This site on a Pseudomonas integrase poses a problem of mixed chemistry. Its helices and loops are rich in lysine and arginine, whose charged tips need water or a polar partner while their long stems can lie against hydrophobic groups. Acids and exposed tyrosines sit among them, so a binder has to match charges and cover nonpolar surface at the same time.

The target sequence: MALVGRRDGRNFDYGRQLSYAGPQALKDMFGGGHYGTVRAHCDRWLVFVKWCRSEEGPGVNDTRKIERQVLTNYVAHLRCLVERGGLAISTAQNRLSSVNRTIAVLPQPQLLADL

The starting antibody Fv: VH: QVQLVQSGAEVKKPGSSVKVSCKASGYSVTSHYMNWVRQAPGQGLEWMGEIFFGNGDTYYNEKFKAKATITADKSTSTAYMELSSLRSEDTAVYYCARDNIDNPGALDYWGQGTTVTVSS VL: DIQMTQSPSSLSASVGDRVTITCRASQDIFYSLNWYQQKPGKAPKLLIYYTDRLQSGVPSRFSGSGSGTDFTFTISSLQPEDIATYFCQQDAKSPYTFGGGTKVEIK

A model of the two together, with the target as the first chain:
Amino acid sequence: MALVGRRDGRNFDYGRQLSYAGPQALKDMFGGGHYGTVRAHCDRWLVFVKWCRSEEGPGVNDTRKIERQVLTNYVAHLRCLVERGGLAISTAQNRLSSVNRTIAVLPQPQLLADL
Amino acid sequence: QVQLVQSGAEVKKPGSSVKVSCKASGYSVTSHYMNWVRQAPGQGLEWMGEIFFGNGDTYYNEKFKAKATITADKSTSTAYMELSSLRSEDTAVYYCARDNIDNPGALDYWGQGTTVTVSS
Amino acid sequence: DIQMTQSPSSLSASVGDRVTITCRASQDIFYSLNWYQQKPGKAPKLLIYYTDRLQSGVPSRFSGSGSGTDFTFTISSLQPEDIATYFCQQDAKSPYTFGGGTKVEIK
Repeated sequence: MALVGRRDGRNFDYGRQLSYAGPQALKDMFGGGHYGTVRAHCDRWLVFVKWCRSEEGPGVNDTRKIERQVLTNYVAHLRCLVERGGLAISTAQNRLSSVNRTIAVLPQPQLLADL
Repeated sequence: QVQLVQSGAEVKKPGSSVKVSCKASGYSVTSHYMNWVRQAPGQGLEWMGEIFFGNGDTYYNEKFKAKATITADKSTSTAYMELSSLRSEDTAVYYCARDNIDNPGALDYWGQGTTVTVSS
Repeated sequence: DIQMTQSPSSLSASVGDRVTITCRASQDIFYSLNWYQQKPGKAPKLLIYYTDRLQSGVPSRFSGSGSGTDFTFTISSLQPEDIATYFCQQDAKSPYTFGGGTKVEIK
């Protein structure tokens, strides 16, 4: 129940900046409670946002610019970190799970990625 | 070493305009927002807006949208803020400040400030 | 706009004292709260971000706590160099907004 978002009929406008929009969407998904769990998802979302803004990523902080290729490239980035021993596979899976959960409730919800 | 160096103090007449510059060094500007914050004499801080160097995306505090124009030139690593139709209540110190990439709403490095004085 | 109410507006304490400053948001800002120190004639300096994360190079006597609408900033043992005005700031919703400040002085 706490992790189930309602998407149909919603008129949420979280704004276009990834760093604002994601945390708002995650907080709303959990119904305003579960601060520890929500904070963990927000932290993983912000790791994705940092990559999105970086020269190694697409150089954006806009929800409208999170297309399938951005998510595909993020998966490749996470795989590279895991293969080099710089990130545990479970951590990479959690990061992707948090990104997928956040994107599911943002204005462009058809984009999902899998590791 | 991150450094933000602002243009010098300005004394302006009512009705004129001023353009304040903020030159960044010591980091890759394209991944950061540059923010503008003002502080009137003896008063608190007001966030005015921000620009993303990477693509020029700009966001304003609605209070200042008609007053301020924020721009950036990533080839020179310099952000600008132009204030138009100056009035005496625009007298303040204007700061540029970089966002913290680990927490984008936190402002981790600040310029030294530019004092703009509007007097008749 | 989200309004940030800081208290007290000023305080005096002795060197070594524990100092506590509070900040209240007009609506839920989760953990999106930052703390700055500003000395006279100088730009603000970020001390704490995201409620309780210490900025690099900031002494460990500074700390933050809270969530939702109620936040606390603490100096565990006040030092002479901590004379300054301290501001909270929310970054949950644009426009970012600051508290009115707390001026800290040494007795």

Every structure and binding effect described here was predicted by computation, not measured. Numbering runs sequentially along each chain rather than following an antibody scheme. Antibody residues are marked heavy or light, and unmarked residues belong to the target. Each design was compared with the template, the best sequence up to that point.

## Design 1

Heavy F52→W + heavy D99→W was computed to be strongly unfavorable, and the starting sequence remained the template. Both original residues had engaged R53: heavy F52 in CDR-H2 lay against it, and heavy D99 in CDR-H3 formed a salt bridge. The variant could not be placed reliably, so its contacts are unknown. Removing the counter-charge while adding two bulky rings may have left the arginine poorly accommodated.

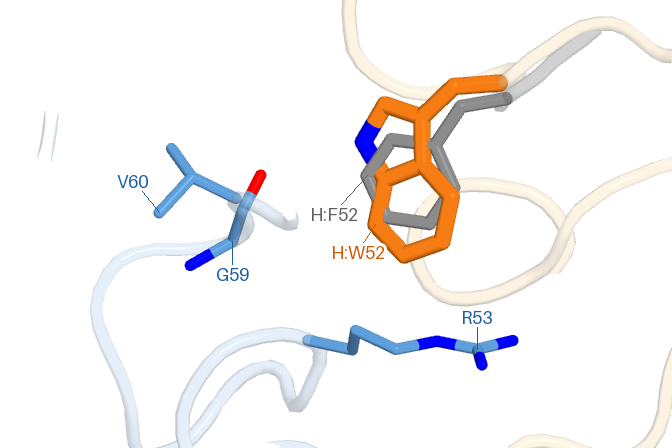
Heavy F52→W near target R53, G59 and V60, with the variant laid onto the earlier pose, the old side chain gray, the new one orange and target residues blue. Dashes in these pictures mark polar contacts in a single prediction; the text follows the consensus of the predictions, so the two can differ.

## Design 2

Heavy Y33→F + light A92→Y came out as favorable in the computation and became the template. Heavy position 33 in CDR-H1 gave up hydrogen bonds to Q17 and N61, and its ring now rested against both of them and R53. In CDR-L3, light A92 had only grazed Y20 and Q24, whereas tyrosine lay along Q24 and K27, with a hydrogen bond from its backbone to Q24. Nearby, heavy D57 lost its close approach to the like-charged D62. The added packing plausibly outweighed the lost hydrogen bonds, though neither substitution was tested alone.

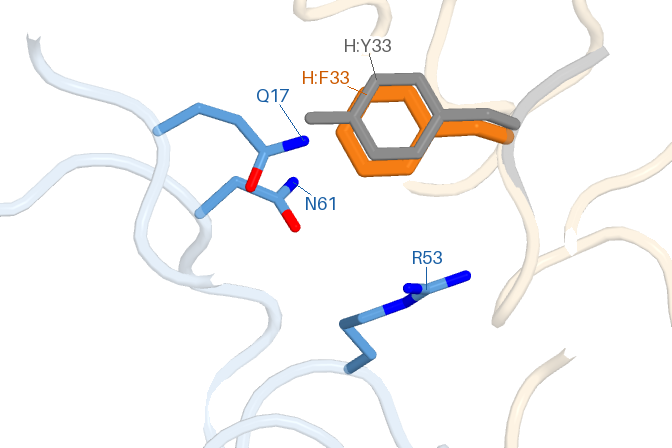
Heavy Y33→F with target Q17, R53 and N61.

## Design 3

Heavy S31→K + heavy I101→W was computed to be about neutral, so the template stood. Lysine kept the hydrogen bond from the CDR-H1 backbone to R53, but traded serine's bond to the R53 backbone for contact with S54. In CDR-H3, tryptophan leaned on K50 as isoleucine had. The extra bulk apparently found little more to do.

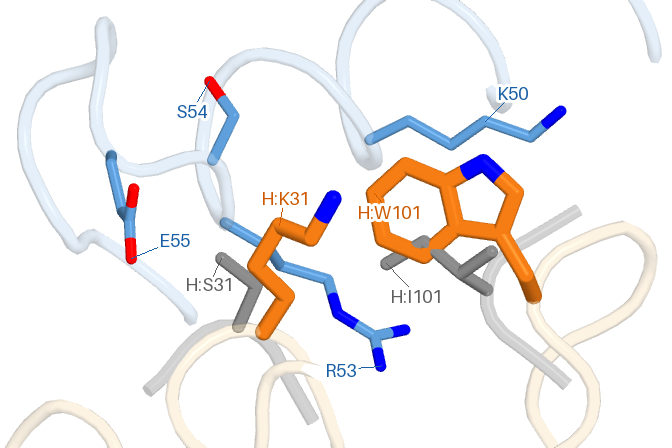
Heavy S31→K + heavy I101→W with target K50, R53, S54 and E55.

## Design 4

With heavy N55→M + light F30→V, the computed binding hardly changed, and neither was kept. Heavy position 55 in CDR-H2 exchanged a hydrogen bond to the G59 backbone for packing against K65. In CDR-L1, valine still covered K27, Y35 and V38 but fell short of R39 and C42, which phenylalanine had reached. Light D28 lost its salt bridge to K27, while new packing on Y35 and Q24 may have compensated.

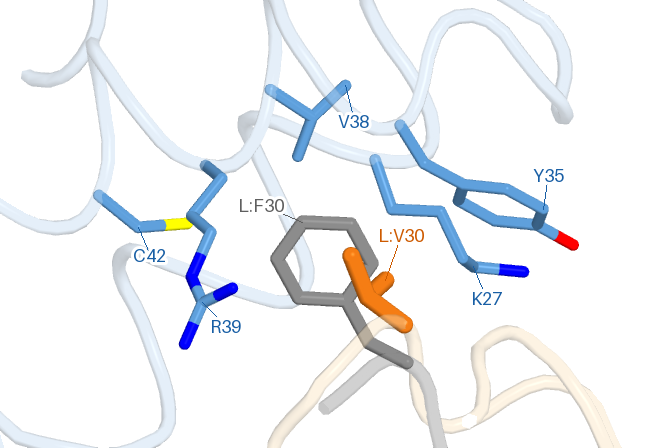
Light F30→V with target K27, Y35, V38, R39 and C42.

## Design 5

Heavy G54→R + light Y31→F was computed to be favorable, and both entered the template. The CDR-H2 glycine had made no lasting contact. Arginine reached across G59 and hydrogen-bonded to the backbone of S54 and G57, where a helix gives way to a loop. Such turns often expose carbonyls that suit a guanidinium group. Light position 31 in CDR-L1 stayed against Y35 and R39 without its hydroxyl, which makes the arginine the likelier, though unproven, source of the gain.

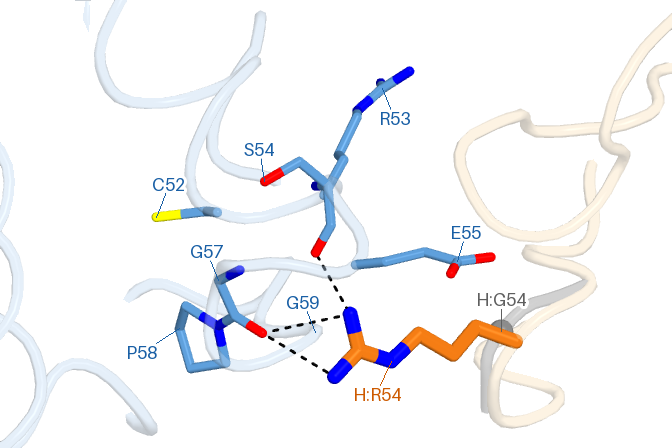
Heavy G54→R beside the target stretch from C52 to G59, including S54 and G57.

## Design 6

For heavy R54→L + heavy Y59→S, the prediction was strongly unfavorable, and both were dropped. Leucine still touched G59 but could not hydrogen-bond to S54 or G57. Serine, also in CDR-H2, lost the tyrosine's packing on Q17 and only brushed Y20. Heavy D57 moved close to D62 again, and heavy N55 lost its bond to G59. The result fits a need for hydrogen-bond donors at heavy 54, but the missing ring could also have contributed.

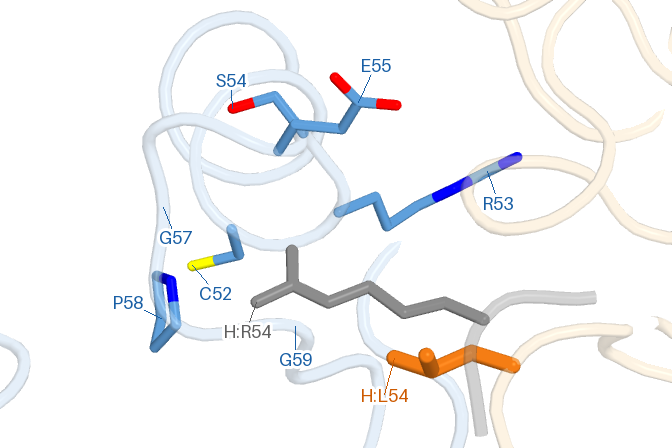
Heavy R54→L with target S54, G57, G59 and their neighbors.

## Design 7

Heavy P104→Q + light F31→K was computed to be highly unfavorable and was discarded. Heavy P104 had sat against S19, and light F31 against Y35 and R39. No dependable complex emerged for the variant. Lysine may have put a positive charge beside R39, where both aromatic residues had fitted, and losing proline may have loosened CDR-H3.

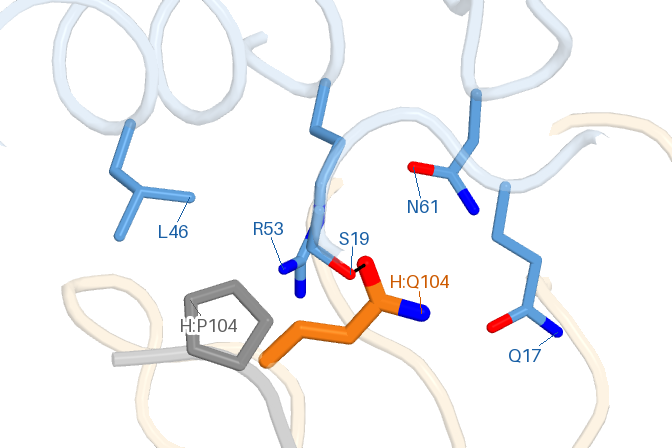
Heavy P104→Q with target Q17, S19, L46, R53 and N61.

## Design 8

Heavy F33→S + heavy N103→Q gave a favorable computed effect and was carried forward as the template. Serine gave up the ring's packing on Q17, R53 and N61, keeping only faint contact with the last two. Glutamine in CDR-H3 skimmed L46 just as asparagine had. These contacts do not explain the gain. Elsewhere, heavy S28 hydrogen-bonded to E55 and heavy D57 formed a salt bridge with K65, although it also neared D62 and heavy N55 lost its bond to G59. The smaller side chain may have let the loops settle differently.

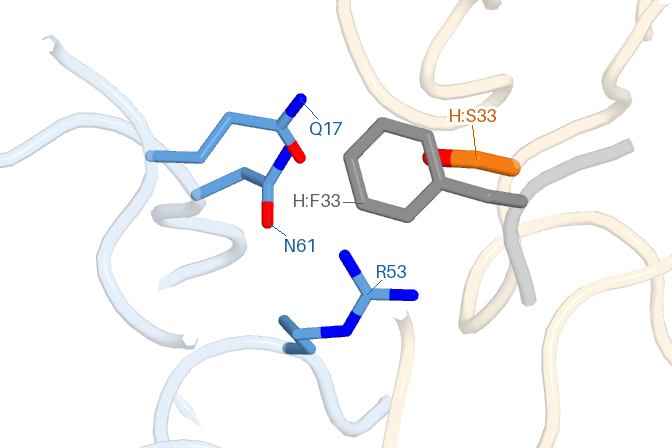
Heavy F33→S with target Q17, R53 and N61.

## Design 9

Heavy E50→I + heavy D57→E was computed to be very unfavorable, leaving the template as it was. Isoleucine in CDR-H2 lost the glutamate's hydrogen bond to Q17 and made no stable contact in return. The longer acid at heavy 57 still paired with K65 and still lay near D62. Light Y50 also lost a hydrogen bond to D43. Depriving the Q17 amide of a polar partner seems the more probable cause.

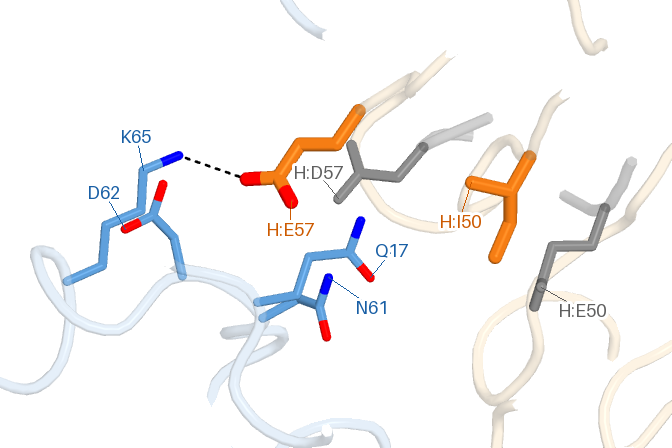
Heavy E50→I + heavy D57→E with target Q17, N61, D62 and K65.

## Design 10

Heavy F52→M + light S94→R was also predicted to be strongly unfavorable and was not retained. Methionine kept contact with N61 but lost R53. In CDR-L3, light position 94 left Y20 for Q17, packing against it and hydrogen-bonding through its own backbone. The antibody shifted, and both heavy E50 and heavy Y59 let go of Q17. The arginine may have displaced those partners, while a flexible methionine probably supported R53 less well than a flat ring.

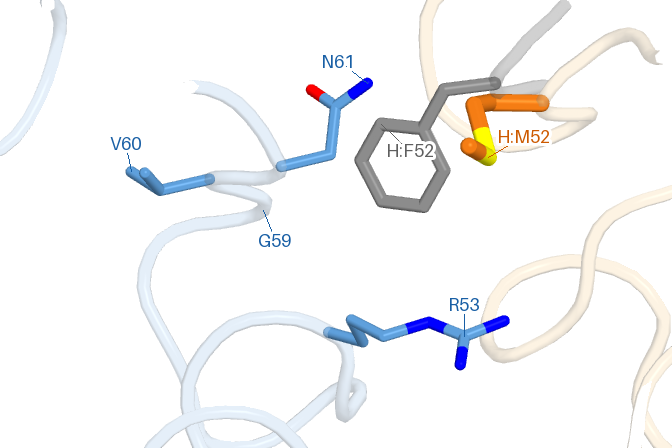
Heavy F52→M with target R53, G59, V60 and N61.

## Design 11

The computed effect of heavy Q103→A + light Y92→A was sharply unfavorable, so the template stayed. Heavy position 103 lost only a marginal contact with L46. Light position 92 lost its packing on Q24 and K27 and its backbone hydrogen bond, returning to a light touch on Y20 and Q24. Together with design 2, this suggests that the tyrosine mattered, although a role for the glutamine cannot be excluded.

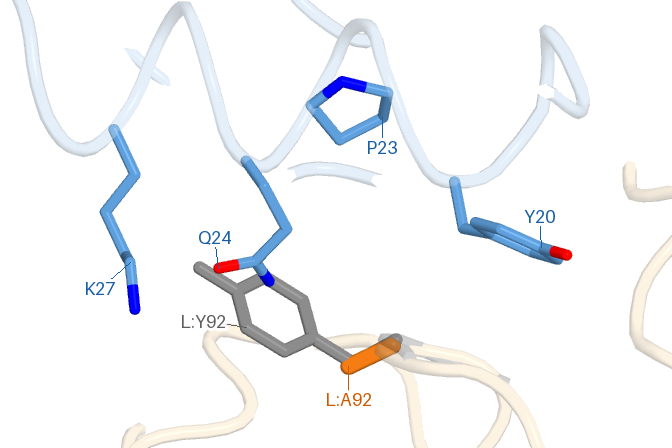
Light Y92→A with target Y20, P23, Q24 and K27.

## Design 12

Heavy N55→W + light Y92→N was computed to be unfavorable and was set aside. Heavy N55 had scarcely met G59 and K65, whereas tryptophan spread over R53, G59, V60 and N61 and hydrogen-bonded to the G59 backbone. Light N92 hydrogen-bonded to K27 but lacked the tyrosine's packing. The pose moved, heavy F52 left R53 and N61 for Q17, and heavy E50 lost its bond to Q17. The new contacts seem to have come at the expense of more useful ones.

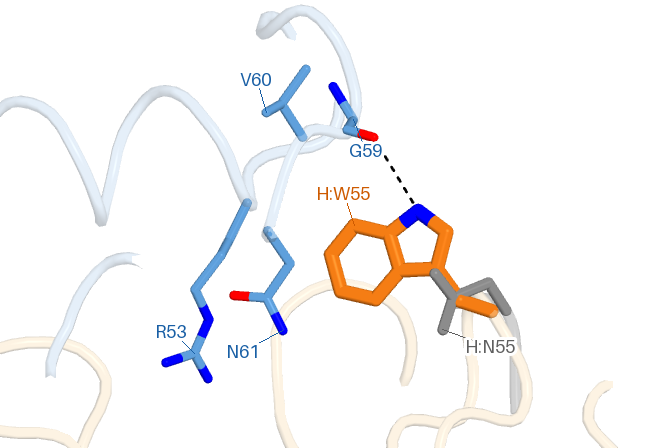
Heavy N55→W with target R53, G59, V60 and N61, the old binder laid onto the new pose.

## Design 13

Heavy Y59→H + light F30→K was strongly unfavorable by computation, and neither was adopted. Heavy Y59 had lain against R16 and Q17 and hydrogen-bonded to D62. In a shifted pose, histidine met G9 and R10 instead. Light K30 touched only L18, abandoning the patch of K27, Y35, V38, R39 and C42, and heavy R54 lost its bond to G57. Since valine had been tolerated at light 30, the likely trouble was a positive charge on a nonpolar patch flanked by two basic residues.

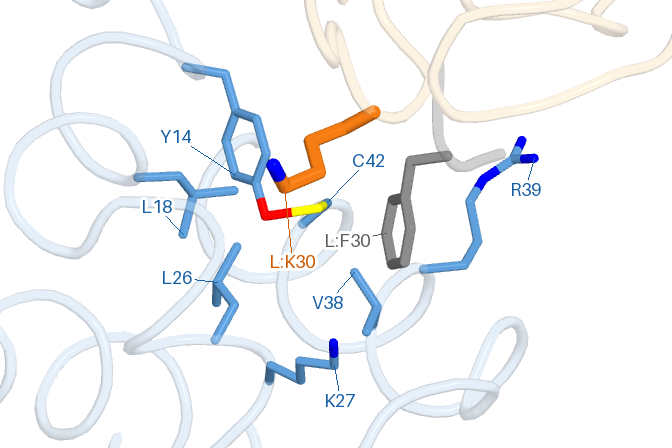
Light F30→K with target L18, K27, V38, R39 and C42.

## Design 14

Heavy Y59→Q + light D91→W made no appreciable difference to predicted binding, and the template was kept. Glutamine held on to R16 but lost Q17 and the hydrogen bond to D62. Tryptophan in CDR-L3 skirted S19, Y20, P23 and L46, where aspartate had skirted only Y20. Light Y96 gained a hydrogen bond to Q17 and light Y50 packed against L46, perhaps offsetting the losses. A ring at heavy 59 was therefore not indispensable in this setting.

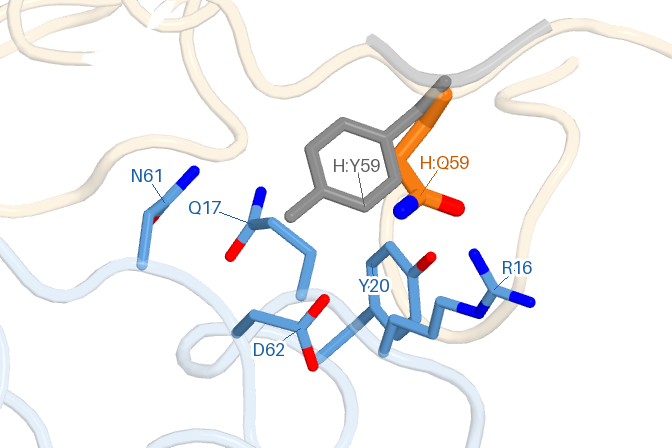
Heavy Y59→Q with target R16, Q17, Y20, N61 and D62.

## What this target wants

The best sequence was design 8, computed to be far more favorable than the start and modelled with a confident interface. It carried heavy Y33→S + heavy G54→R + heavy N103→Q + light Y31→F + light A92→Y.

Its sequence: VH: QVQLVQSGAEVKKPGSSVKVSCKASGYSVTSHSMNWVRQAPGQGLEWMGEIFFRNGDTYYNEKFKAKATITADKSTSTAYMELSSLRSEDTAVYYCARDNIDQPGALDYWGQGTTVTVSS VL: DIQMTQSPSSLSASVGDRVTITCRASQDIFFSLNWYQQKPGKAPKLLIYYTDRLQSGVPSRFSGSGSGTDFTFTISSLQPEDIATYFCQQDYKSPYTFGGGTKVEIK

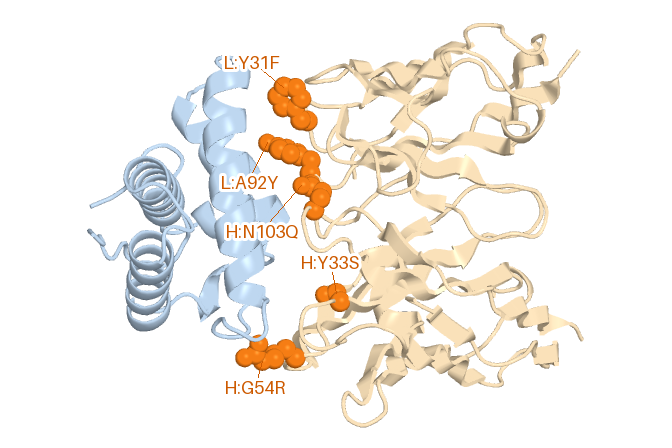
The whole final complex, with the target pale blue, the binder pale orange and side chains that differ from the start as orange spheres.

All substitutions came in pairs, so preferences at single positions are inferences. On the light chain, the predictions favored hydrophobic cover: phenylalanine or valine at light 30 over K27, Y35 and V38, a ring at light 31 against Y35 and R39, and tyrosine at light 92 along Q24 and K27. Light D28 and light D52, never varied, supplied counter-charges for K27 and R39.

On the heavy chain, they favored heavy F52 and heavy D99 around R53, heavy E50 as a partner for Q17, arginine at heavy 54 for the S54 and G57 backbone, and proline at heavy 104. Serine sufficed at heavy 33, and tyrosine or glutamine served at heavy 59. Heavy D102, also never varied, paired with K50.

The predictions argued against lysine at light 30 or 31, against stripping R53 or Q17 of their partners, and against shrinking light 92. Added tryptophans never came with a computed gain, and every design that shifted the pose fared worse.